# Reading a minibinder interface, one candidate at a time

The starting design is a helical minibinder of 90 residues. It rests its third and fourth helices against a largely helical patch on its target, a probable transcriptional regulator from Pseudomonadota.

Target sequence, possibly one domain of the protein: MENTTKPLTARAVFARNLRIARRLHDVSQEALALQAGMSRTYVSEIERGERNVSIDNMGALADALGVALRDLVDPEMFGGLLDKANK

Starting design: ISRGALEQARRDLVEARRLLARYERERTAADARALIETLHTAARALRPHAPQAYDLVEALREVEEPQKIPPRAFLFIIRRMEEVSAALAQ

Predicted starting complex, target first:
Amino acid sequence: MENTTKPLTARAVFARNLRIARRLHDVSQEALALQAGMSRTYVSEIERGERNVSIDNMGALADALGVALRDLVDPEMFGGLLDKANK
Amino acid sequence: ISRGALEQARRDLVEARRLLARYERERTAADARALIETLHTAARALRPHAPQAYDLVEALREVEEPQKIPPRAFLFIIRRMEEVSAALAQ
């Protein structure tokens, strides 16, 4: 197993922001998956940063939540909130 | 939610946007705390319909350096509560 020194990848940013946005909208992983046409397992893996998510799938998830995709890929969007509010 | 409480929550969200504009310019902890308290009041009123928004704003009250919270994060929360309040007003 190889450790990386990179602080946050694009995948990790999307995973974090998706989870926060989903929870803010009071939507379960299962409900989001259903709305986006994906399996719950796939959404769970995305939110753990375990999947390379296609642009089309990122768009479908944003649409299902009614949020802008740019907010889900913005590394600064939830940084402070994640550090304090989401533990 | 009563009609009066809903109208007050909507007024609080208008005030929250004004406080956000000030926080965006000034970036002080005091401005962030004023914004968080206004959001908390609105979120409390809307809690049965937006429980995760309430939980998030409740947690924001404990943040040690709230001036580091990006303005867009506050806007994201405001928009969500505006959506909820608008749906309740029909």

On helix 4, binder Phe76 sits among target Ala21, Leu24, Val67, Asp71, Met77 and Phe78. Arginines flank it: binder Arg72 forms salt bridges with target Asp71 and Asp74, Arg79 with target Asp71, and Arg80 with target Asp26. Helix 3 runs from Pro51 and Gln52, beside target Asp26, toward target Leu81 and Ala85.

Nothing here has been tested at the bench: the structures and all effects on binding are a model's predictions. Each candidate is built on and compared with the best design so far, called the reference. Mutations are always in the binder.

## Gln52Gly

Problem: What happens when a glutamine near the start of helix 3 gives up its side chain?

Solution: With Gln52Gly, the modelled interface improves greatly. Glutamine lies against target Arg23, Leu24 and Asp26, while glycine keeps only the backbone hydrogen bond to Asp26. Since less contact works better, the side chain may have been crowding this edge of the site. This candidate becomes the reference.

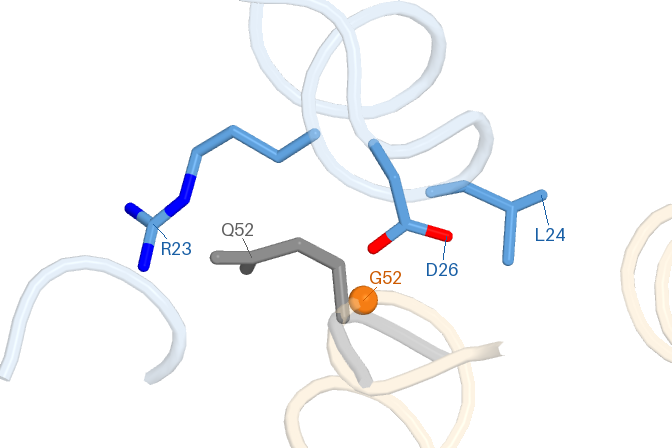
Gln52Gly beside target Arg23, Leu24 and Asp26, with the old side chain in gray, the new residue in orange and target residues in blue. Only one of the repeated predictions is pictured each time, with dashes for its possible hydrogen bonds; only those that persist from model to model count as bonds in the text.

## Ala50Lys/Lys68Trp

Problem: How do a lysine and a tryptophan fare in the binder's loops?

Solution: The modelled interface deteriorates sharply with Ala50Lys/Lys68Trp. Where alanine only grazes target Asp26, Lys50 forms a salt bridge with it and hydrogen-bonds to the backbone of target Leu24. Binder Arg80 meanwhile loses its own bonds to target Leu24, His25 and Asp26, suggesting competition for the same partners. Position 68 makes no lasting contact either way, though it may share the blame.

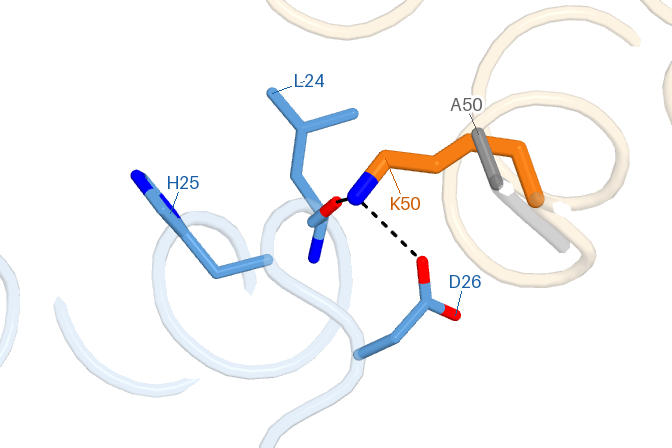
Ala50Lys with target Leu24, His25 and Asp26.

## His49Lys/Ile77Phe

Problem: What comes of a lysine on helix 2 and another aromatic ring on helix 4?

Solution: His49Lys/Ile77Phe leaves the modelled interface about level. Binder Phe77 settles against target Leu24, which isoleucine only brushes, and position 49 stays at the fringe of target Asp26. The added packing brings no clear benefit, and the reference stands.

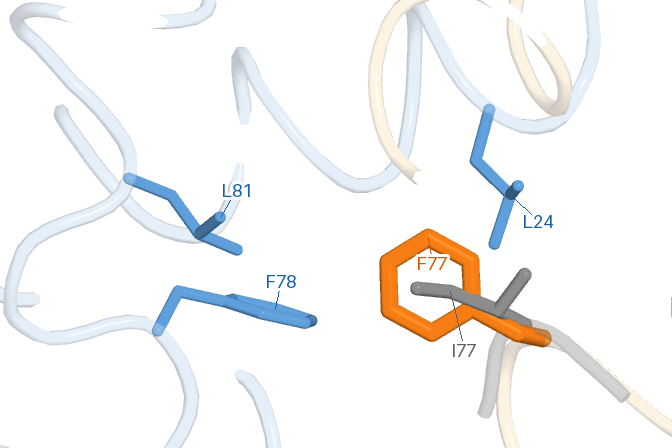
Ile77Phe with target Leu24, Phe78 and Leu81.

## Ile77Val

Problem: Does a smaller side chain at position 77 matter?

Solution: The modelled interface holds steady under Ile77Val. Valine gives up isoleucine's faint contact with target Leu24, so that contact probably contributes little. The reference keeps isoleucine.

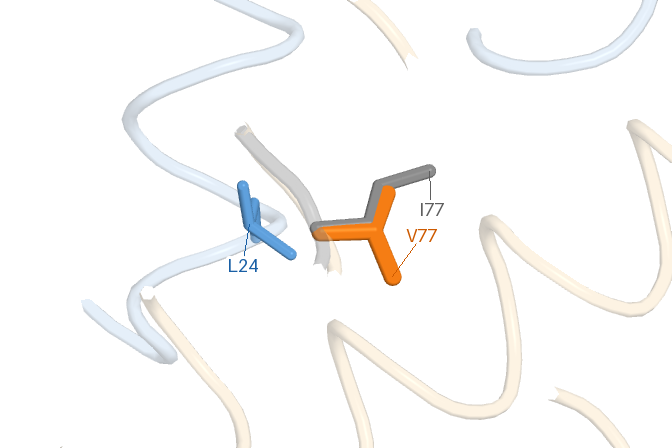
Ile77Val beside target Leu24.

## Ala50Leu

Problem: How does an uncharged, larger residue behave at position 50?

Solution: Ala50Leu makes the modelled interface deteriorate. Leucine merely skims target Leu24 and Asp26, while binder Arg80 loses its bond to the Leu24 backbone and its salt bridge with Asp26. Lysine here accompanies similar losses, so bulk itself may disturb the arginine. Alanine stays.

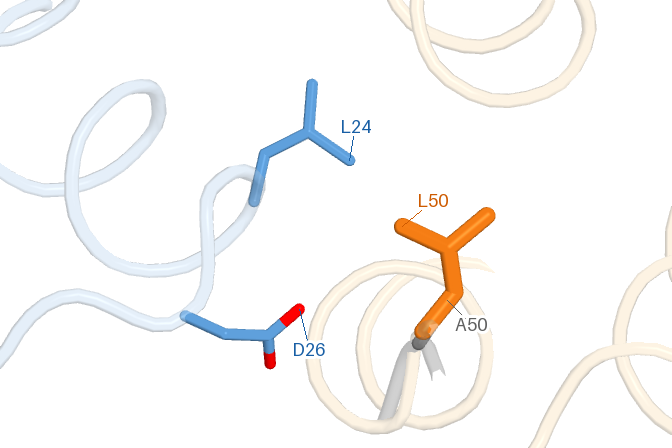
Ala50Leu near target Leu24 and Asp26.

## Pro51Leu/Ile77Lys

Problem: What if the proline on helix 3 becomes leucine while position 77 takes a charge?

Solution: With Pro51Leu/Ile77Lys, the modelled interface deteriorates severely. In the reference, binder Pro51 rests on target Asp26 and Ile77 lies near target Leu24. The candidate cannot be placed reliably, so there are no new contacts to read. Proline may shape the start of the helix, or lysine may suit its nonpolar neighbor poorly.

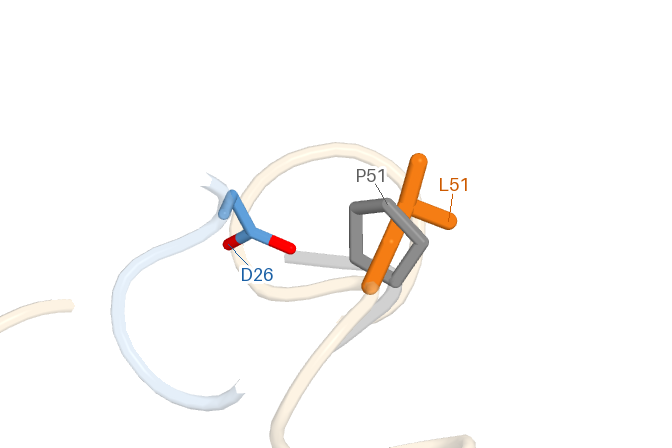
Pro51Leu beside target Asp26.

## Ala73Met

Problem: What does a longer nonpolar side chain do at position 73?

Solution: Ala73Met makes little difference to the modelled interface. Methionine keeps alanine's contact with target Phe78 and extends to Leu82. The cost of ordering a flexible chain may offset the extra reach, and the mutation is not kept.

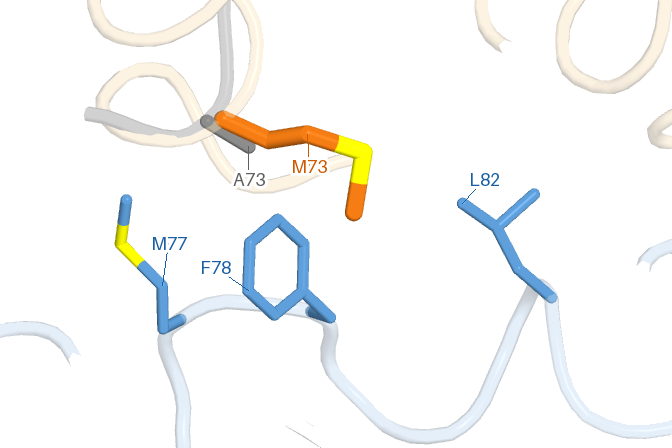
Ala73Met with target Met77, Phe78 and Leu82.

## Gly52Ile/Glu83His

Problem: How does a branched residue at position 52 combine with histidine at 83?

Solution: The modelled interface deteriorates markedly with Gly52Ile/Glu83His. Isoleucine leans on target Arg23 and Leu24, but the backbone hydrogen bond to target Asp26 disappears, as does binder Pro51's contact there. His83 loses glutamate's slight touch on target His25. The pattern fits a need for close backbone approach at position 52, although neither mutation is tested alone.

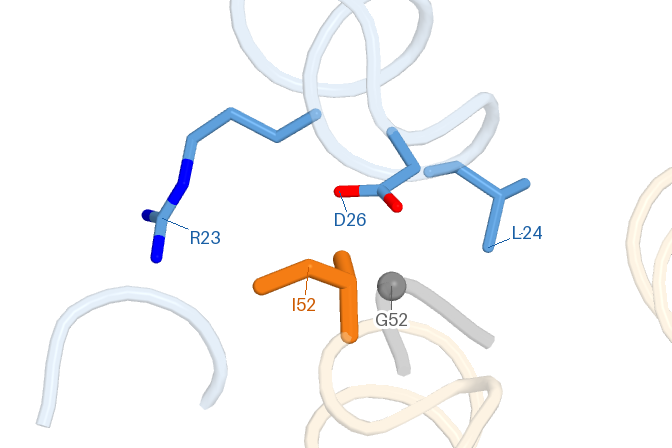
Gly52Ile with target Arg23, Leu24 and Asp26.

## Pro70Leu/Arg80Gly

Problem: What follows from leucine in the loop before helix 4 and glycine at position 80?

Solution: Under Pro70Leu/Arg80Gly, the modelled interface deteriorates steeply, and no dependable binding arrangement emerges. In the reference, binder Pro70 touches target Met77, while Arg80 bonds to the backbone of target Leu24 and His25 and pairs with Asp26. Glycine cannot supply those side-chain bonds and tends to loosen helices. That is a plausible cause, though the loop mutation may contribute.

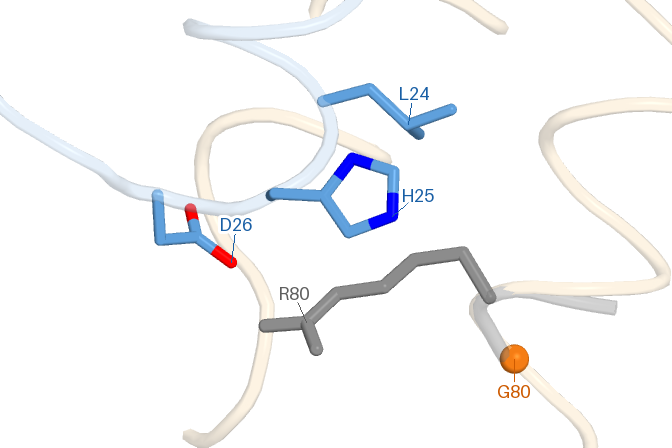
Arg80Gly, laid onto the reference's pose, with target Leu24, His25 and Asp26.

## Arg72His/Phe76Lys

Problem: What happens with histidine at position 72 and lysine at 76?

Solution: Arg72His/Phe76Lys causes the modelled interface to deteriorate greatly, leaving the binder's placement uncertain. Binder Phe76 normally occupies a mostly hydrophobic patch, where burying a lysine is probably costly. Histidine, shorter than arginine and usually neutral, is also unlikely to preserve the salt bridge with target Asp71.

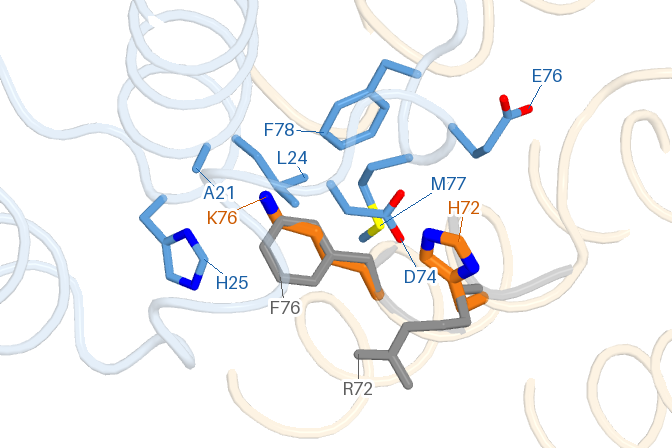
Phe76Lys and Arg72His, overlaid on the reference's pose, with target Ala21, Leu24, His25, Asp74, Glu76, Met77 and Phe78.

## Ala53Trp/Arg72Ile

Problem: How does the design respond to greater hydrophobicity at positions 53 and 72?

Solution: The modelled interface deteriorates heavily with Ala53Trp/Arg72Ile, and the model finds no convincing fit. Isoleucine cannot replace binder Arg72's salt bridge with target Asp71. Tryptophan may also be too large where Ala53 just reaches target Leu24. Their effects cannot be separated, and the reference still carries only Gln52Gly.

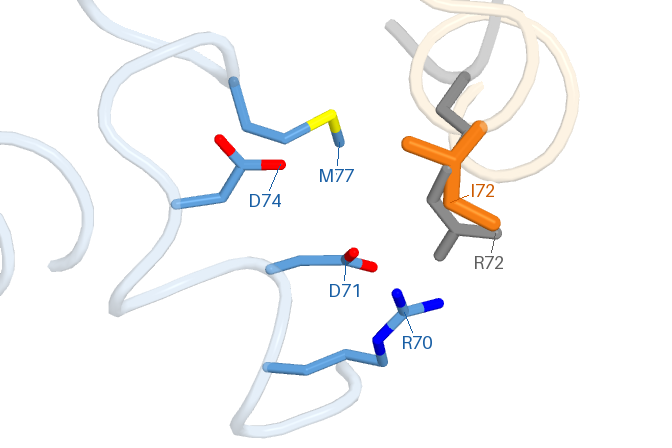
Arg72Ile with target Arg70, Asp71, Asp74 and Met77.

## Arg72Lys/Glu83Arg

Problem: What if position 72 keeps its charge as lysine while position 83 reverses its own?

Solution: With Arg72Lys/Glu83Arg, the modelled interface improves. Lys72 still touches target Met77, shifts its salt bridge from target Asp71 to Asp74, and avoids the like charge of target Arg70. Arg83 lightly meets target His25, Leu65 and Gly66, and binder Pro70 gains contact with target Phe78. Reduced repulsion could help, as could a more positive helix facing acidic residues. Both mutations enter the reference.

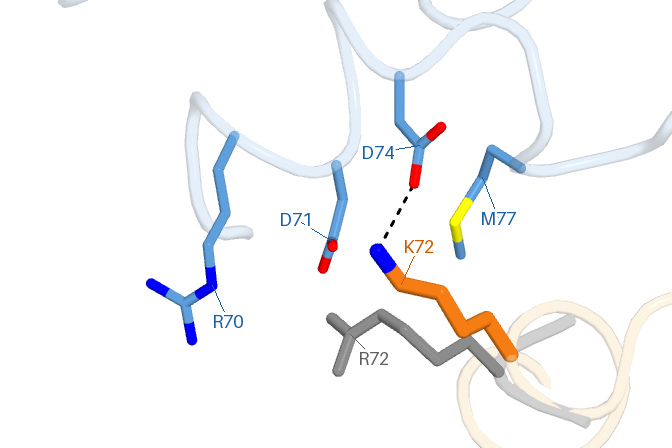
Arg72Lys among target Arg70, Asp71, Asp74 and Met77.

## Lys72Arg/Phe76Met

Problem: What comes of restoring arginine at 72 while methionine replaces the ring at 76?

Solution: The modelled interface improves with Lys72Arg/Phe76Met. Arg72 bridges to both target Asp71 and Asp74, despite lying near target Arg70 again. Met76 retains target Leu24, Val67, Asp71 and Met77, drops Ala21 and Phe78, and adds His25. Binder Leu56 now reaches target Ile20, and Pro70 moves from target Phe78 to Glu76 and Met77. A flexible methionine may let the helices settle differently, but the credit belongs to the pair, which is carried forward.

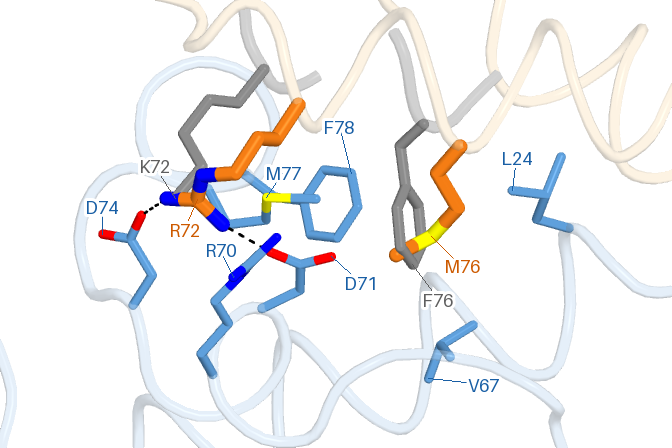
Phe76Met and Lys72Arg with target Leu24, Val67, Arg70, Asp71, Asp74, Met77 and Phe78.

## Met76Phe/Arg80Glu

Problem: How does phenylalanine at 76 fare alongside an acid at 80?

Solution: With Met76Phe/Arg80Glu, the modelled interface deteriorates sharply. Phenylalanine recovers its former contacts. Glu80 still lies against target Leu24 and His25 and hydrogen-bonds to the latter, but it puts a negative charge beside target Asp26 in place of a salt bridge. Since earlier references accommodate Phe76, that repulsion is the likelier main cause.

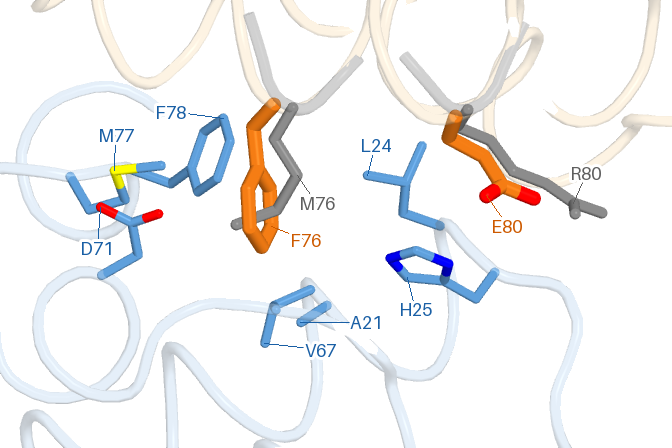
Met76Phe and Arg80Glu with target Ala21, Leu24, His25, Val67, Asp71, Met77 and Phe78.

## Pro70Asp

Problem: What does an acidic residue do at loop position 70?

Solution: Pro70Asp leaves the modelled interface essentially unchanged. Aspartate keeps proline's contact with target Met77 but not Glu76. Binder Ala73 also slips off target Met77, and Met76 off target Asp71, apparently at little cost. Proline remains in the reference.

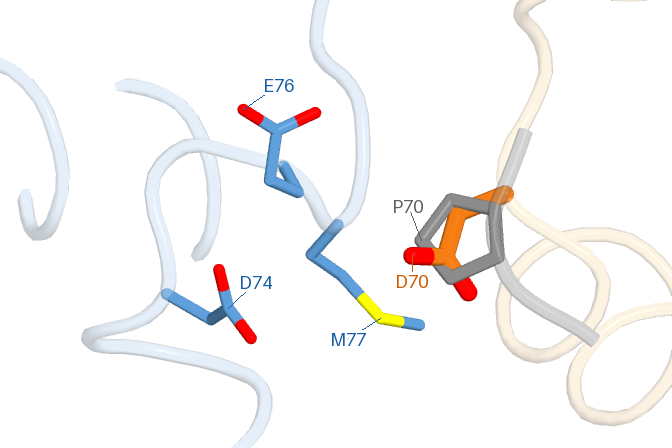
Pro70Asp near target Asp74, Glu76 and Met77.

## Pro70Trp

Problem: What about a large aromatic residue in the same place?

Solution: The modelled interface is much the same with Pro70Trp. Tryptophan touches target Glu76 and Met77 and adds a hydrogen bond to target Asp74, while binder Arg72 loses its salt bridge to that aspartate. Gain and loss may cancel, and the mutation is set aside.

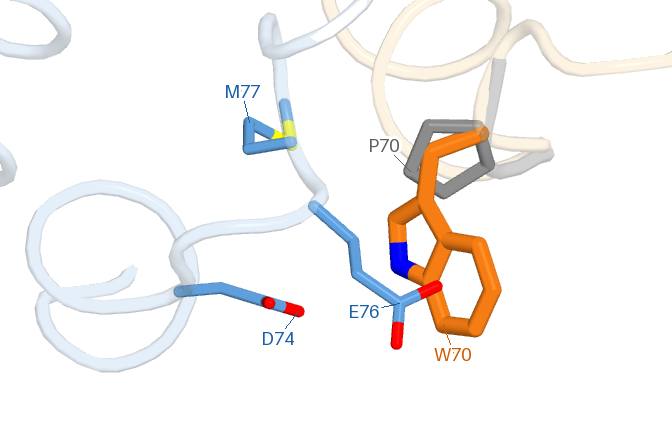
Pro70Trp near target Asp74, Glu76 and Met77.

## Glu62Asp/Lys68Ile

Problem: What changes with a shorter acid on helix 3 and isoleucine in the following loop?

Solution: Glu62Asp/Lys68Ile has no clear effect on the modelled interface. Position 62 loses its backbone hydrogen bond to target Lys84, Ile68 only grazes target Glu76 and Gly80, and binder Val63 picks up contact with Gly80. This rim seems tolerant. Neither mutation is retained.

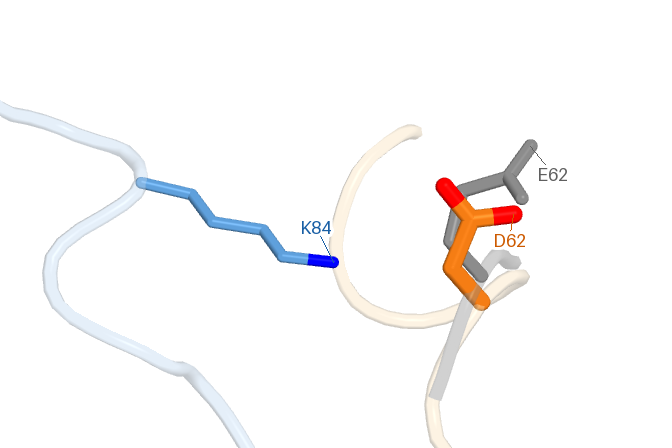
Glu62Asp beside target Lys84.

## Ala73Met/Arg80Tyr

Problem: How does tyrosine at position 80 behave together with methionine at 73?

Solution: With Ala73Met/Arg80Tyr, the modelled interface stays on a par with the reference. Tyr80 preserves the packing against target Leu24 and His25 and the bond to the His25 backbone, and it meets target Asp26 through a hydrogen bond. Met73 touches target Met77 and Phe78, as alanine does, while contacts elsewhere are both gained and lost. Position 80 thus appears able to work without a positive charge, at least in this pairing. The reference stands.

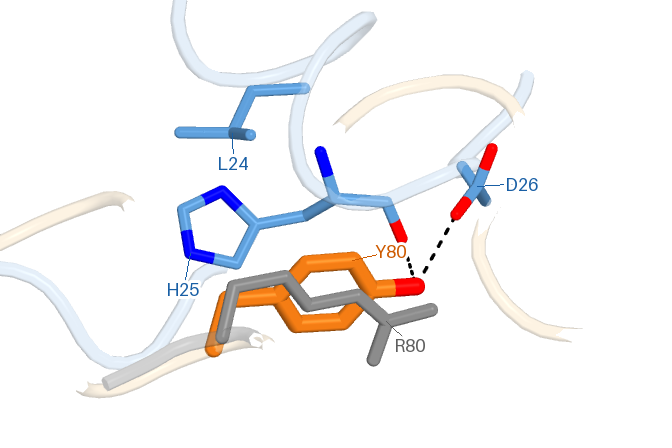
Arg80Tyr with target Leu24, His25 and Asp26.

## Gln52Gly/Phe76Met/Glu83Arg

The best design overall is the one produced by Lys72Arg/Phe76Met. With position 72 back to arginine, it differs from the start by Gln52Gly/Phe76Met/Glu83Arg. Its modelled interface improves greatly on the original and is predicted with confidence.

Final design: ISRGALEQARRDLVEARRLLARYERERTAADARALIETLHTAARALRPHAPGAYDLVEALREVEEPQKIPPRAFLMIIRRMERVSAALAQ

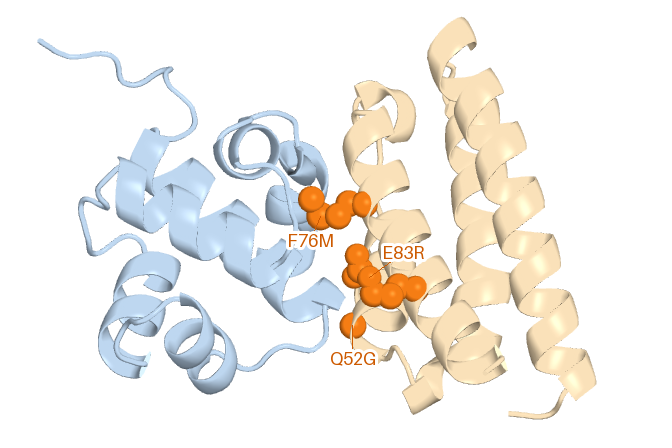
The whole final complex, with the target in pale blue, the binder in pale orange and side chains that differ from the start as orange spheres.

## What this target wants from a binder

The predictions favor a hydrophobic center flanked by partners for the target's aspartates. Binder position 76 supplies that center, with methionine or phenylalanine against target Leu24, Val67 and Met77, supported by binder Leu56 and Leu60 on target Leu81. On one side, position 72 is best served by arginine or lysine reaching target Asp71 or Asp74. On the other, position 80 suits a long hydrogen-bond donor, arginine or tyrosine, that engages target Asp26 and the His25 backbone.

Near target Asp26, the predictions favor compact binder residues: alanine at 50, proline at 51 and especially glycine at 52, the only gain traced to a single mutation. Arginine at 83 belongs to the best design, but its own contribution is unresolved.

The modelled results argue against bulk at 50 and, through paired mutations, against bulk at 52 or 53, a charge at 76, an acid or glycine at 80, and loss of the positive charge at 72. Extra contacts at 70, 73 and 77 bring no clear predicted benefit, so a new contact is best judged alongside whatever it displaces.